# Tuning a nanobody against a KTSC domain-containing protein

The target, a KTSC domain-containing protein: MEKEDKRRVIHVEMKATGKHRYFASPAAIYDVFPSQELGIARQSLLNYWQKTEEPYENAICIIRKGELERKRKGKPNE

The starting binder, a nanobody: EVQLVESGGGLVQPGRSLTLSCAASGFTSTNIIMGWYRQAPGKQRELVAAIYGDYTVYADSVKGRFTISRDNAKNSIYLQMNSLRPEDTALYYCALEEVPTPDTPGPPKTYWGQGTQVTVSS

The predicted pose of the binder on its target:
Amino acid sequence: MEKEDKRRVIHVEMKATGKHRYFASPAAIYDVFPSQELGIARQSLLNYWQKTEEPYENAICIIRKGELERKRKGKPNE
Amino acid sequence: EVQLVESGGGLVQPGRSLTLSCAASGFTSTNIIMGWYRQAPGKQRELVAAIYGDYTVYADSVKGRFTISRDNAKNSIYLQMNSLRPEDTALYYCALEEVPTPDTPGPPKTYWGQGTQVTVSS
């Protein structure tokens, strides 16, 4: 489970439709997509990302990890 | 080694139908995705339809006109293409992808056929 203070995003691109979905965590993906619709089970995706930060890609989808850039309150101007 | 043999392409008039076939052999995994991709001149290769277990997926541009199916006894997939349009003109590729499981870890492996040409023209 990722910590709340991380500004993470998970991007899922569906190759057949070109649709893009964005999630806060790997677990959230599987609330929308059954594993059959992605071609990968949640635990297999987590195992993949234990070894690399690279996108996961198969015939059906591309799943990317990223970090949201946000404007920080009180940051000094340069 | 994995072999994919496509057939069924050809030249047809708009509004007609074609059926593409792909026979696969030499793969060892039971956890596979098979599908059809196409590439028109000057464009990137795009997914047309895929099948994984009982799940099928279609590009929006072909949904309702194309149907993917599978015959497990023959290790074959088919693409029934109805109501063909000039925009469907492309080289059509069969693909087989072995998907990782806990017992077969690692990135997916994808195998491609040589392609079969479909041309839709008056």

The site spans the target's helices (Gln36, Glu37, Gln43, Ser44, Asn47, Tyr48), strand residues (Tyr56, Asn58) and loops (Lys15, Ala16, Thr17, Gly39, Ile40, Lys51, Ala59, Ile60). The nanobody meets it with its three variable loops, CDR1 to CDR3, and part of its framework. Numbering is sequential along each chain and follows no antibody scheme.

All structures and binding outcomes here are computed by a model, not measured. Each variant is built on and compared with the working design, the best so far, which at first is the starting nanobody.

## 1. Y52F

What happens when Y52F removes a hydroxyl from CDR2?

Result: The variant comes out level in the prediction and is not kept. Binder Tyr52 rests against target Gln36 and Gly39 and hydrogen-bonds to Gln36 through its backbone. Phenylalanine could do both, which may explain the tie, though its placement is uncertain.

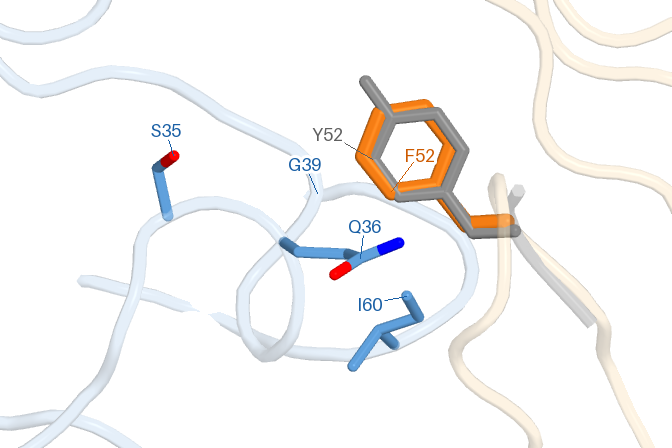
Y52F, with the old side chain gray, the new one orange, and target Ser35, Gln36, Gly39 and Ile60 blue. Here and below, any dashes link polar atoms that lie close in one sampled model; a bond that most other predictions lack is treated as absent in the text.

## 2. A59W

How does A59W, a much larger side chain in CDR2, fare?

Result: Predicted stability is about the same, so alanine stays. Binder Ala59 only grazes target Ala16, whereas tryptophan packs against it. Meanwhile, binder Tyr37 loses its hydrogen bond to the backbone of the target's own Ala59, so gain and loss may cancel.

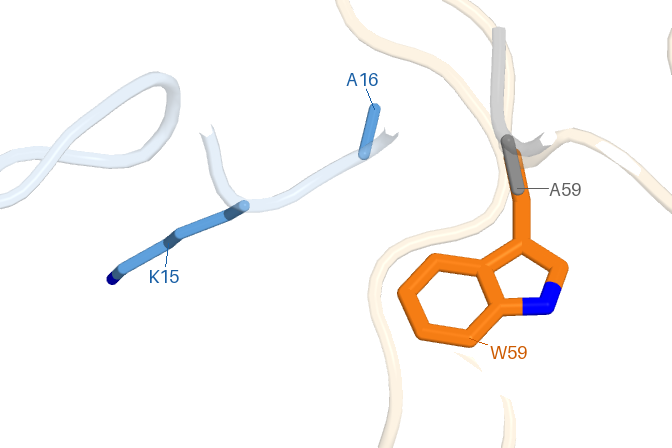
A59W beside target Lys15 and Ala16.

## 3. I33T

What does the smaller, more polar side chain of I33T do in CDR1?

Result: It is predicted to destabilize the complex and is dropped. Binder Ile33 lies against target Asn58 and Ile60. Threonine cannot be placed reliably, but it probably offers too little nonpolar surface to cover this patch.

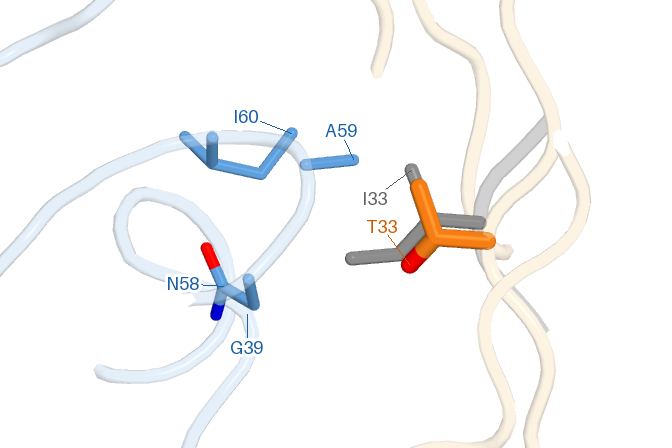
I33T with target Gly39, Asn58, Ala59 and Ile60.

## 4. A59L

Does A59L, a medium-sized hydrophobic substitution in CDR2, make a difference?

Result: The prediction hardly moves, and the working design stands. Leucine's position is unresolved. Since tryptophan also ties, extra bulk near target Ala16 seems to offer little from this position.

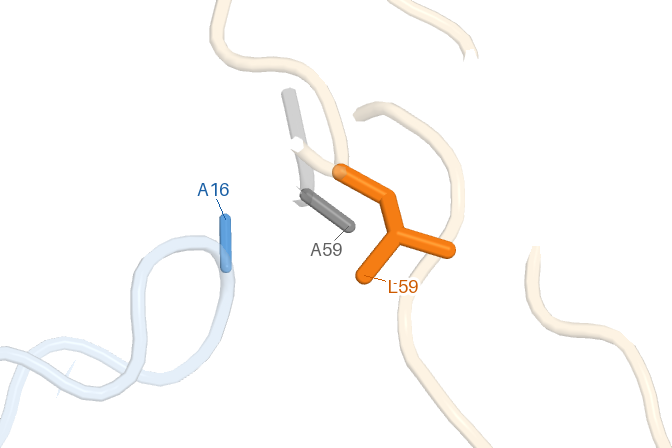
A59L next to target Ala16.

## 5. I33Y + Y52D + V99Q

What if I33Y + Y52D + V99Q alters all three loops together?

Result: The variant comes out behind in the prediction and is discarded. Beforehand, binder Ile33 contacts target Asn58 and Ile60, binder Tyr52 contacts target Gln36 and Gly39, and binder Val99 brushes target Gly39 and Tyr56. None of the replacements has a dependable modelled position, and the effects of added bulk, charge and polarity cannot be separated.

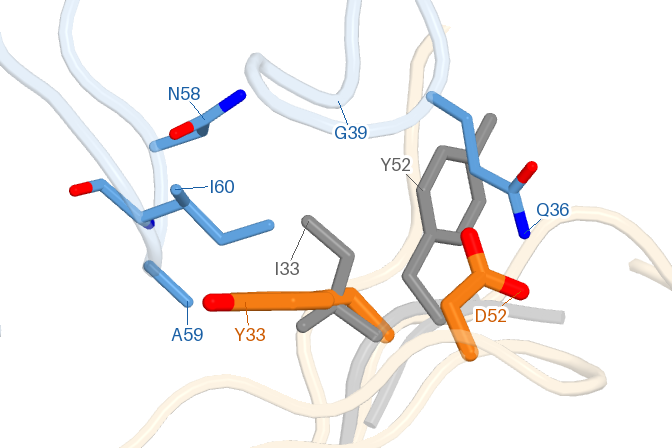
I33Y and Y52D laid onto the earlier design's pose, with target Gln36, Gly39, Asn58, Ala59 and Ile60.

## 6. Y58W

How does the complex respond to a broader CDR2 ring, Y58W?

Result: Its predicted stability is essentially unchanged, and tyrosine remains. Binder Tyr58 makes only glancing contact with target Ala16 and Thr17. The model does not settle where tryptophan goes, but so marginal a position may be insensitive to ring size.

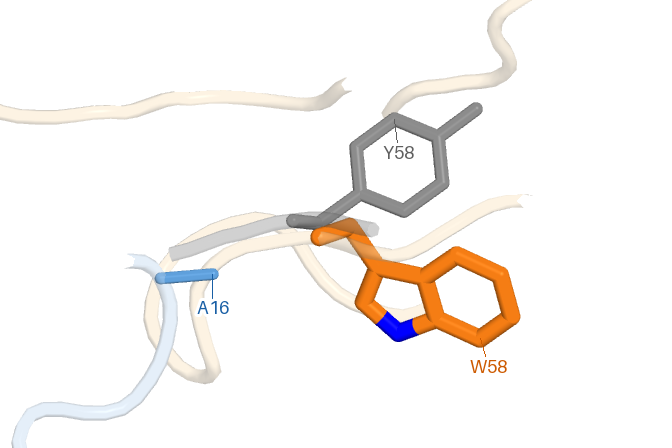
Y58W near target Ala16.

## 7. Y52T

What follows when Y52T trades a CDR2 ring for a short, branched side chain?

Result: The variant ties in the prediction and is set aside. Threonine's contacts are uncertain, so they cannot explain why losing the ring beside target Gln36 and Gly39 costs nothing evident. A backbone hydrogen bond, at least, needs no ring.

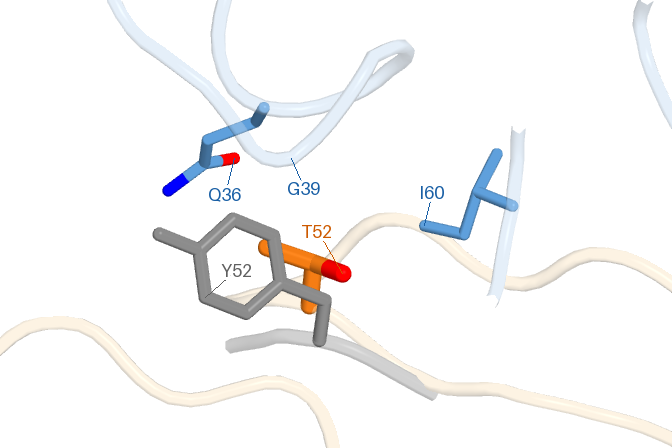
Y52T with target Gln36, Gly39 and Ile60.

## 8. P108F

What is the effect of P108F, which exchanges a CDR3 proline for an aromatic residue?

Result: The substitution is predicted to destabilize the complex, so proline stays. Binder Pro108 sits against target Tyr56 and Asn58, while phenylalanine finds no well-defined place. It may be too large, or the loop may depend on proline's restricted backbone.

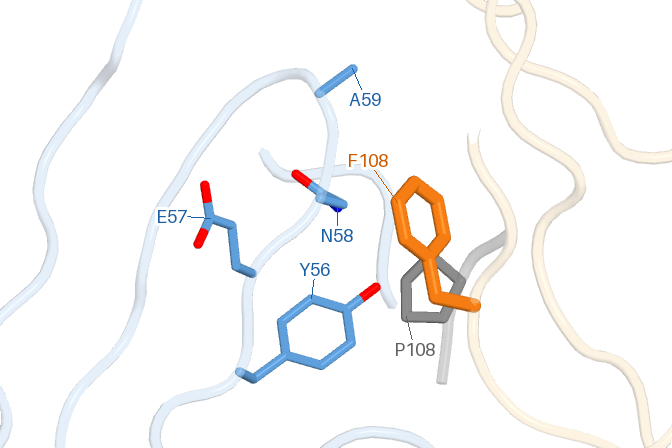
P108F laid onto the earlier design's pose, with target Tyr56, Glu57, Asn58 and Ala59.

## 9. I33H

How does a polar ring in CDR1, I33H, compare with isoleucine?

Result: Histidine comes out behind in the prediction and is not adopted. Its geometry is unclear, but together with threonine it suggests that the patch at target Asn58 and Ile60 prefers an aliphatic partner to a polar one.

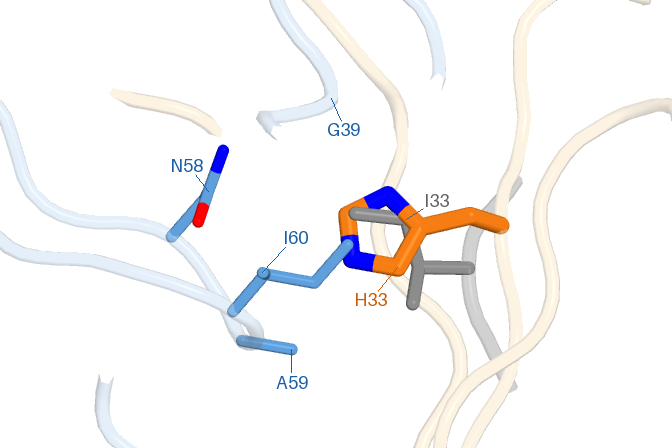
I33H among target Gly39, Asn58, Ala59 and Ile60.

## 10. Y55D

What happens when Y55D puts an acid into CDR2?

Result: The complex is predicted to be destabilized, and the working design holds. Binder Tyr55 lies along target Gln36 and Glu37. Aspartate has no trustworthy placement, but it plausibly gives up that packing while bringing a negative charge near Glu37.

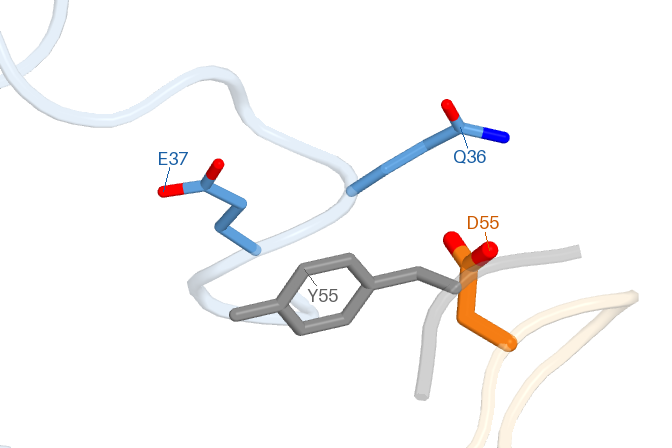
Y55D beside target Gln36 and Glu37.

## 11. Y58F

Does removing a CDR2 hydroxyl through Y58F matter?

Result: The variant is level in the prediction and is not carried forward. Although phenylalanine's contacts are undetermined, the tie fits the idea that binder Tyr58 gains little from skimming target Ala16 and Thr17.

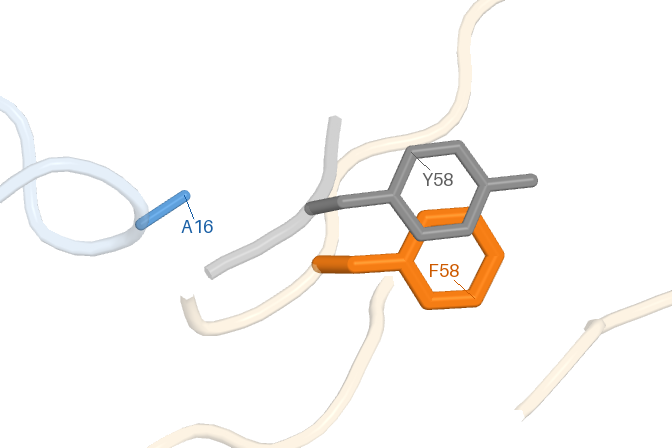
Y58F near target Ala16.

## 12. G53N

What comes of giving a CDR2 glycine a side chain with G53N?

Result: There is no clear predicted change, so glycine stays. Binder Gly53 just reaches target Gln36. Asparagine could in principle hydrogen-bond there, but it is not modelled firmly enough to tell.

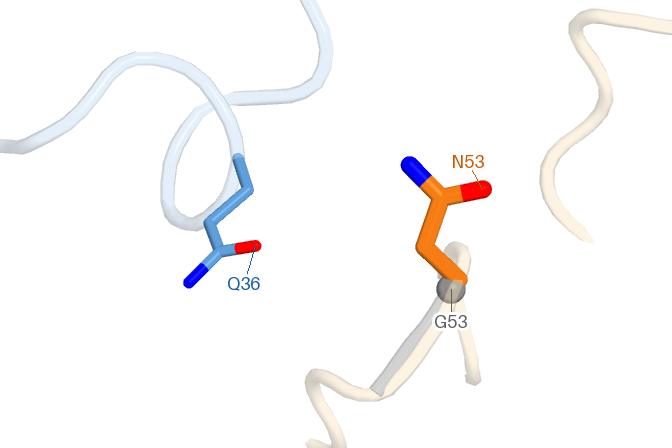
G53N next to target Gln36.

## 13. Y55H

How does Y55H, a smaller and more polar ring in CDR2, perform?

Result: It draws even in the prediction, leaving the working design as it is. Histidine's exact position is in doubt. Its tie, where aspartate falls behind, suggests that target Gln36 and Glu37 accept more than one kind of flat ring.

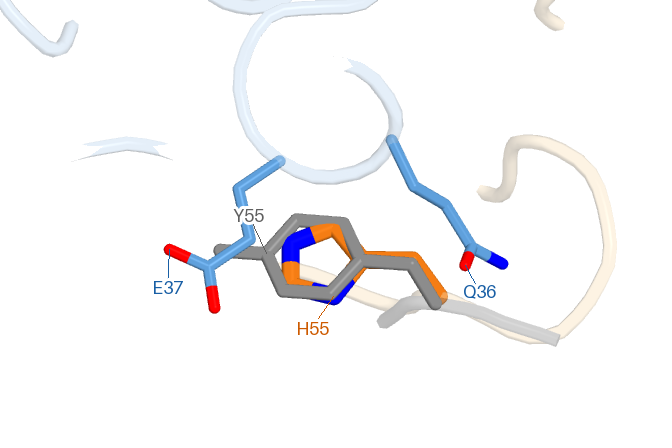
Y55H with target Gln36 and Glu37.

## 14. T101E

What does T101E do by adding length and negative charge in CDR3?

Result: It is predicted to stabilize the complex greatly, and the variant becomes the working design. Glutamate, like threonine before it, only brushes target Ser44. The differences lie elsewhere: the backbone of binder Pro102 gains a hydrogen bond to target Asn47, binder Ile33 loses its packing against target Asn58, and binder Tyr37 loses its bond to the backbone of target Ala59.

Glutamate may favor a loop shape that seats its neighbor on the helix. Its own contacts do not explain so large a gain.

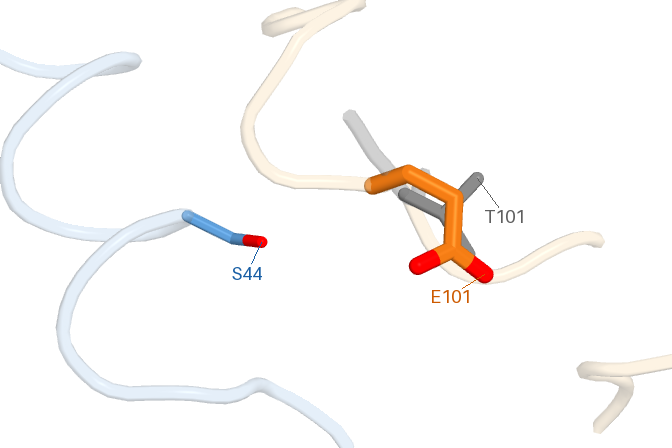
T101E beside target Ser44.

## 15. V99Y

With Glu101 in place, what follows from enlarging a nearby CDR3 residue through V99Y?

Result: The variant comes out far behind in the prediction and is rejected. Binder Val99 now lightly touches target Gly39 and Ile40, and tyrosine cannot be positioned with confidence. The ring may crowd the target or disturb the loop, since a light contact need not mean there is room to fill.

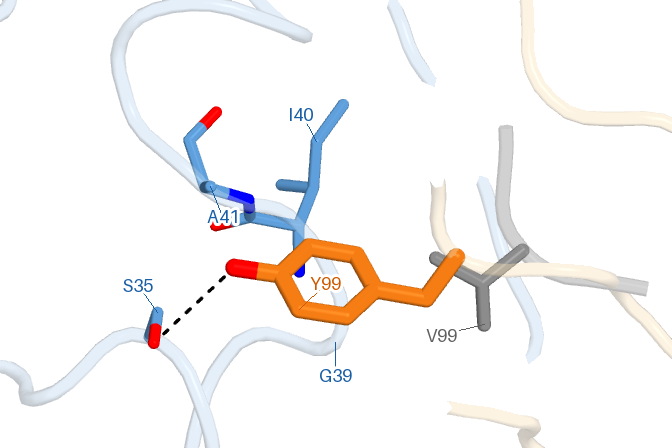
V99Y with target Ser35, Gly39, Ile40 and Ala41.

## 16. I32V + Y55F + Y58L

How does I32V + Y55F + Y58L, which trims side chains in CDR1 and CDR2, turn out?

Result: It comes out ahead in the prediction, and all three substitutions enter the working design. Binder residue 32 has no persistent target contact before or after. Binder Phe55 keeps the packing that tyrosine has by now against target Gln36, Glu37 and Ile60, so the hydroxyl appears dispensable. Binder Leu58 grazes target Ala16, as its predecessor does.

Nearby, binder Asp60 gains a backbone-to-backbone hydrogen bond with target Ala16. That bond may contribute, but no single substitution can be credited.

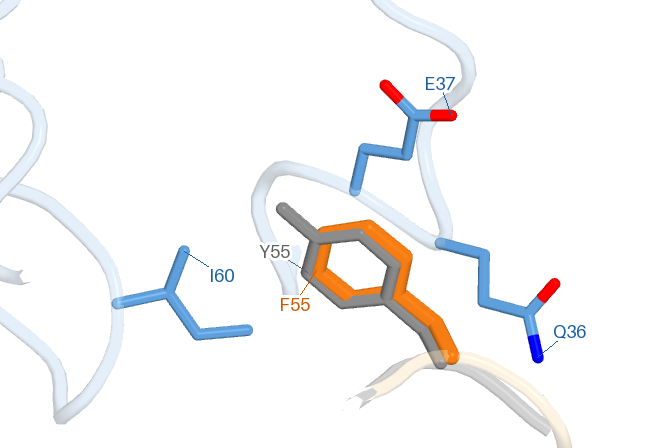
Y55F against target Gln36, Glu37 and Ile60.

## 17. E97D

What changes when E97D shortens a CDR3 acid by one carbon?

Result: The substitution is predicted to stabilize the complex and joins the working design. Aspartate keeps glutamate's contact with target Asn58 and its hydrogen bond to the backbone of target Ala59, but no longer packs against Ala59. Binder Ile33 gains packing with target Gly39, Asn58 and Ile60. In exchange, binder Pro105 loses target Asn47 and Lys51, and binder Pro108 loses target Glu57.

A shorter link to the same backbone may let Ile33 settle closer, outweighing those losses.

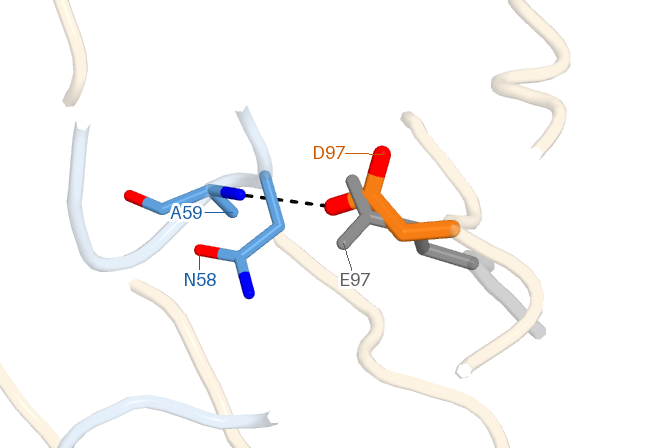
E97D with target Asn58 and Ala59.

## 18. Y52N

What happens when Y52N replaces a CDR2 ring with a small amide?

Result: It is predicted to destabilize the complex severely, so tyrosine stays. Asparagine retains the backbone hydrogen bond and packing with target Gln36 and adds a bond to that residue's backbone, but it loses target Gly39. Binder Tyr37 regains its bond to target Ala59, and binder Asp97 packs there too. However, binder Leu47, Phe55 and Pro102 lose their packing with target Ala59, Ile60 and Gln43, respectively.

The new hydrogen bonds apparently fail to repay the lost packing. Because threonine ties in the starting design, the penalty may reflect asparagine itself or the altered interface, and not simply the missing ring.

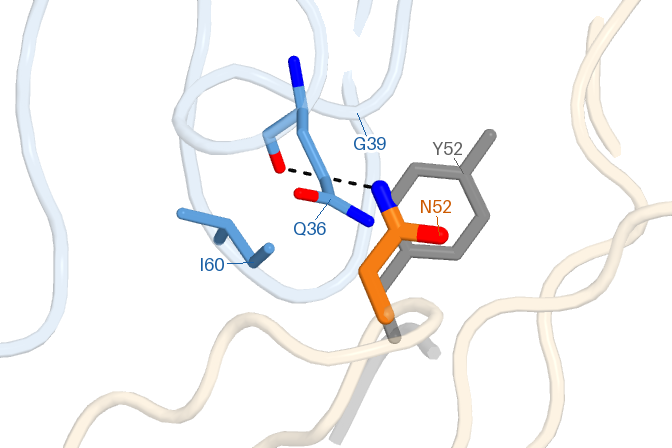
Y52N beside target Gln36, Gly39 and Ile60.

## 19. F55A

What is the effect of F55A, which cuts a CDR2 side chain to a methyl group?

Result: The variant comes out far behind in the prediction and is not kept. Binder Phe55 spans target Gln36, Glu37 and Ile60, whereas alanine reaches only Gln36. With tyrosine, histidine and phenylalanine all accommodated and aspartate disfavored, the likely requirement is a ring's broad face.

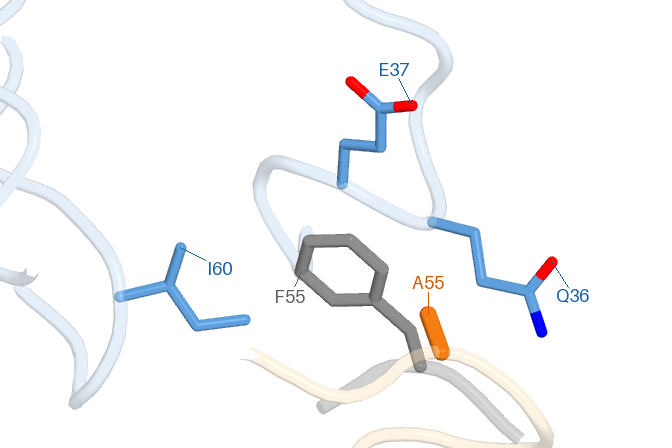
F55A with target Gln36, Glu37 and Ile60.

## The final design

The best design overall is variant 17, which carries I32V + Y55F + Y58L + E97D + T101E. It comes out far ahead of the starting nanobody in the prediction, and its interface is modelled with confidence.

Its sequence: EVQLVESGGGLVQPGRSLTLSCAASGFTSTNVIMGWYRQAPGKQRELVAAIYGDFTVLADSVKGRFTISRDNAKNSIYLQMNSLRPEDTALYYCALDEVPEPDTPGPPKTYWGQGTQVTVSS

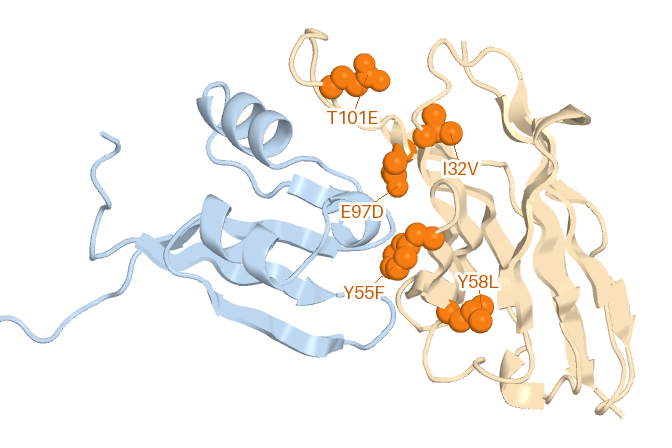
The whole final complex, with the target pale blue, the binder pale orange and the side chains that differ from the start as orange spheres.

## What this target wants from a binder

The predictions favor nonpolar cover around target Gln36, Gly39, Asn58 and Ile60. The binder supplies it through aliphatic Ile33, a ring at position 55, and Tyr52, whose backbone also bonds to Gln36.

In CDR3, they favor a short acid at 97 bonding to the backbone of target Ala59, and glutamate at 101, whose benefit seems indirect. Prolines carry the rest of this loop's interface. Binder Pro100 lies against target Ile40 and Tyr56, binder Pro102 against target Gln43, and binder Pro108 against target Tyr48 and Tyr56. The backbones of Pro100 and Pro102 also bond to target Ser44 and Asn47, respectively.

Binder Tyr37, Leu47, Val57 and Asp60 hold the target loop from Lys15 to Thr17, though no variant tests their side chains. Larger residues at binder positions 58 and 59 bring no predicted gain.

The predictions argue against polar residues at binder position 33, alanine or aspartate at 55, asparagine at 52, and bulky aromatics at 99 or 108. On this surface they favor preserving the central packing over adding bulk or gaining hydrogen bonds at its expense.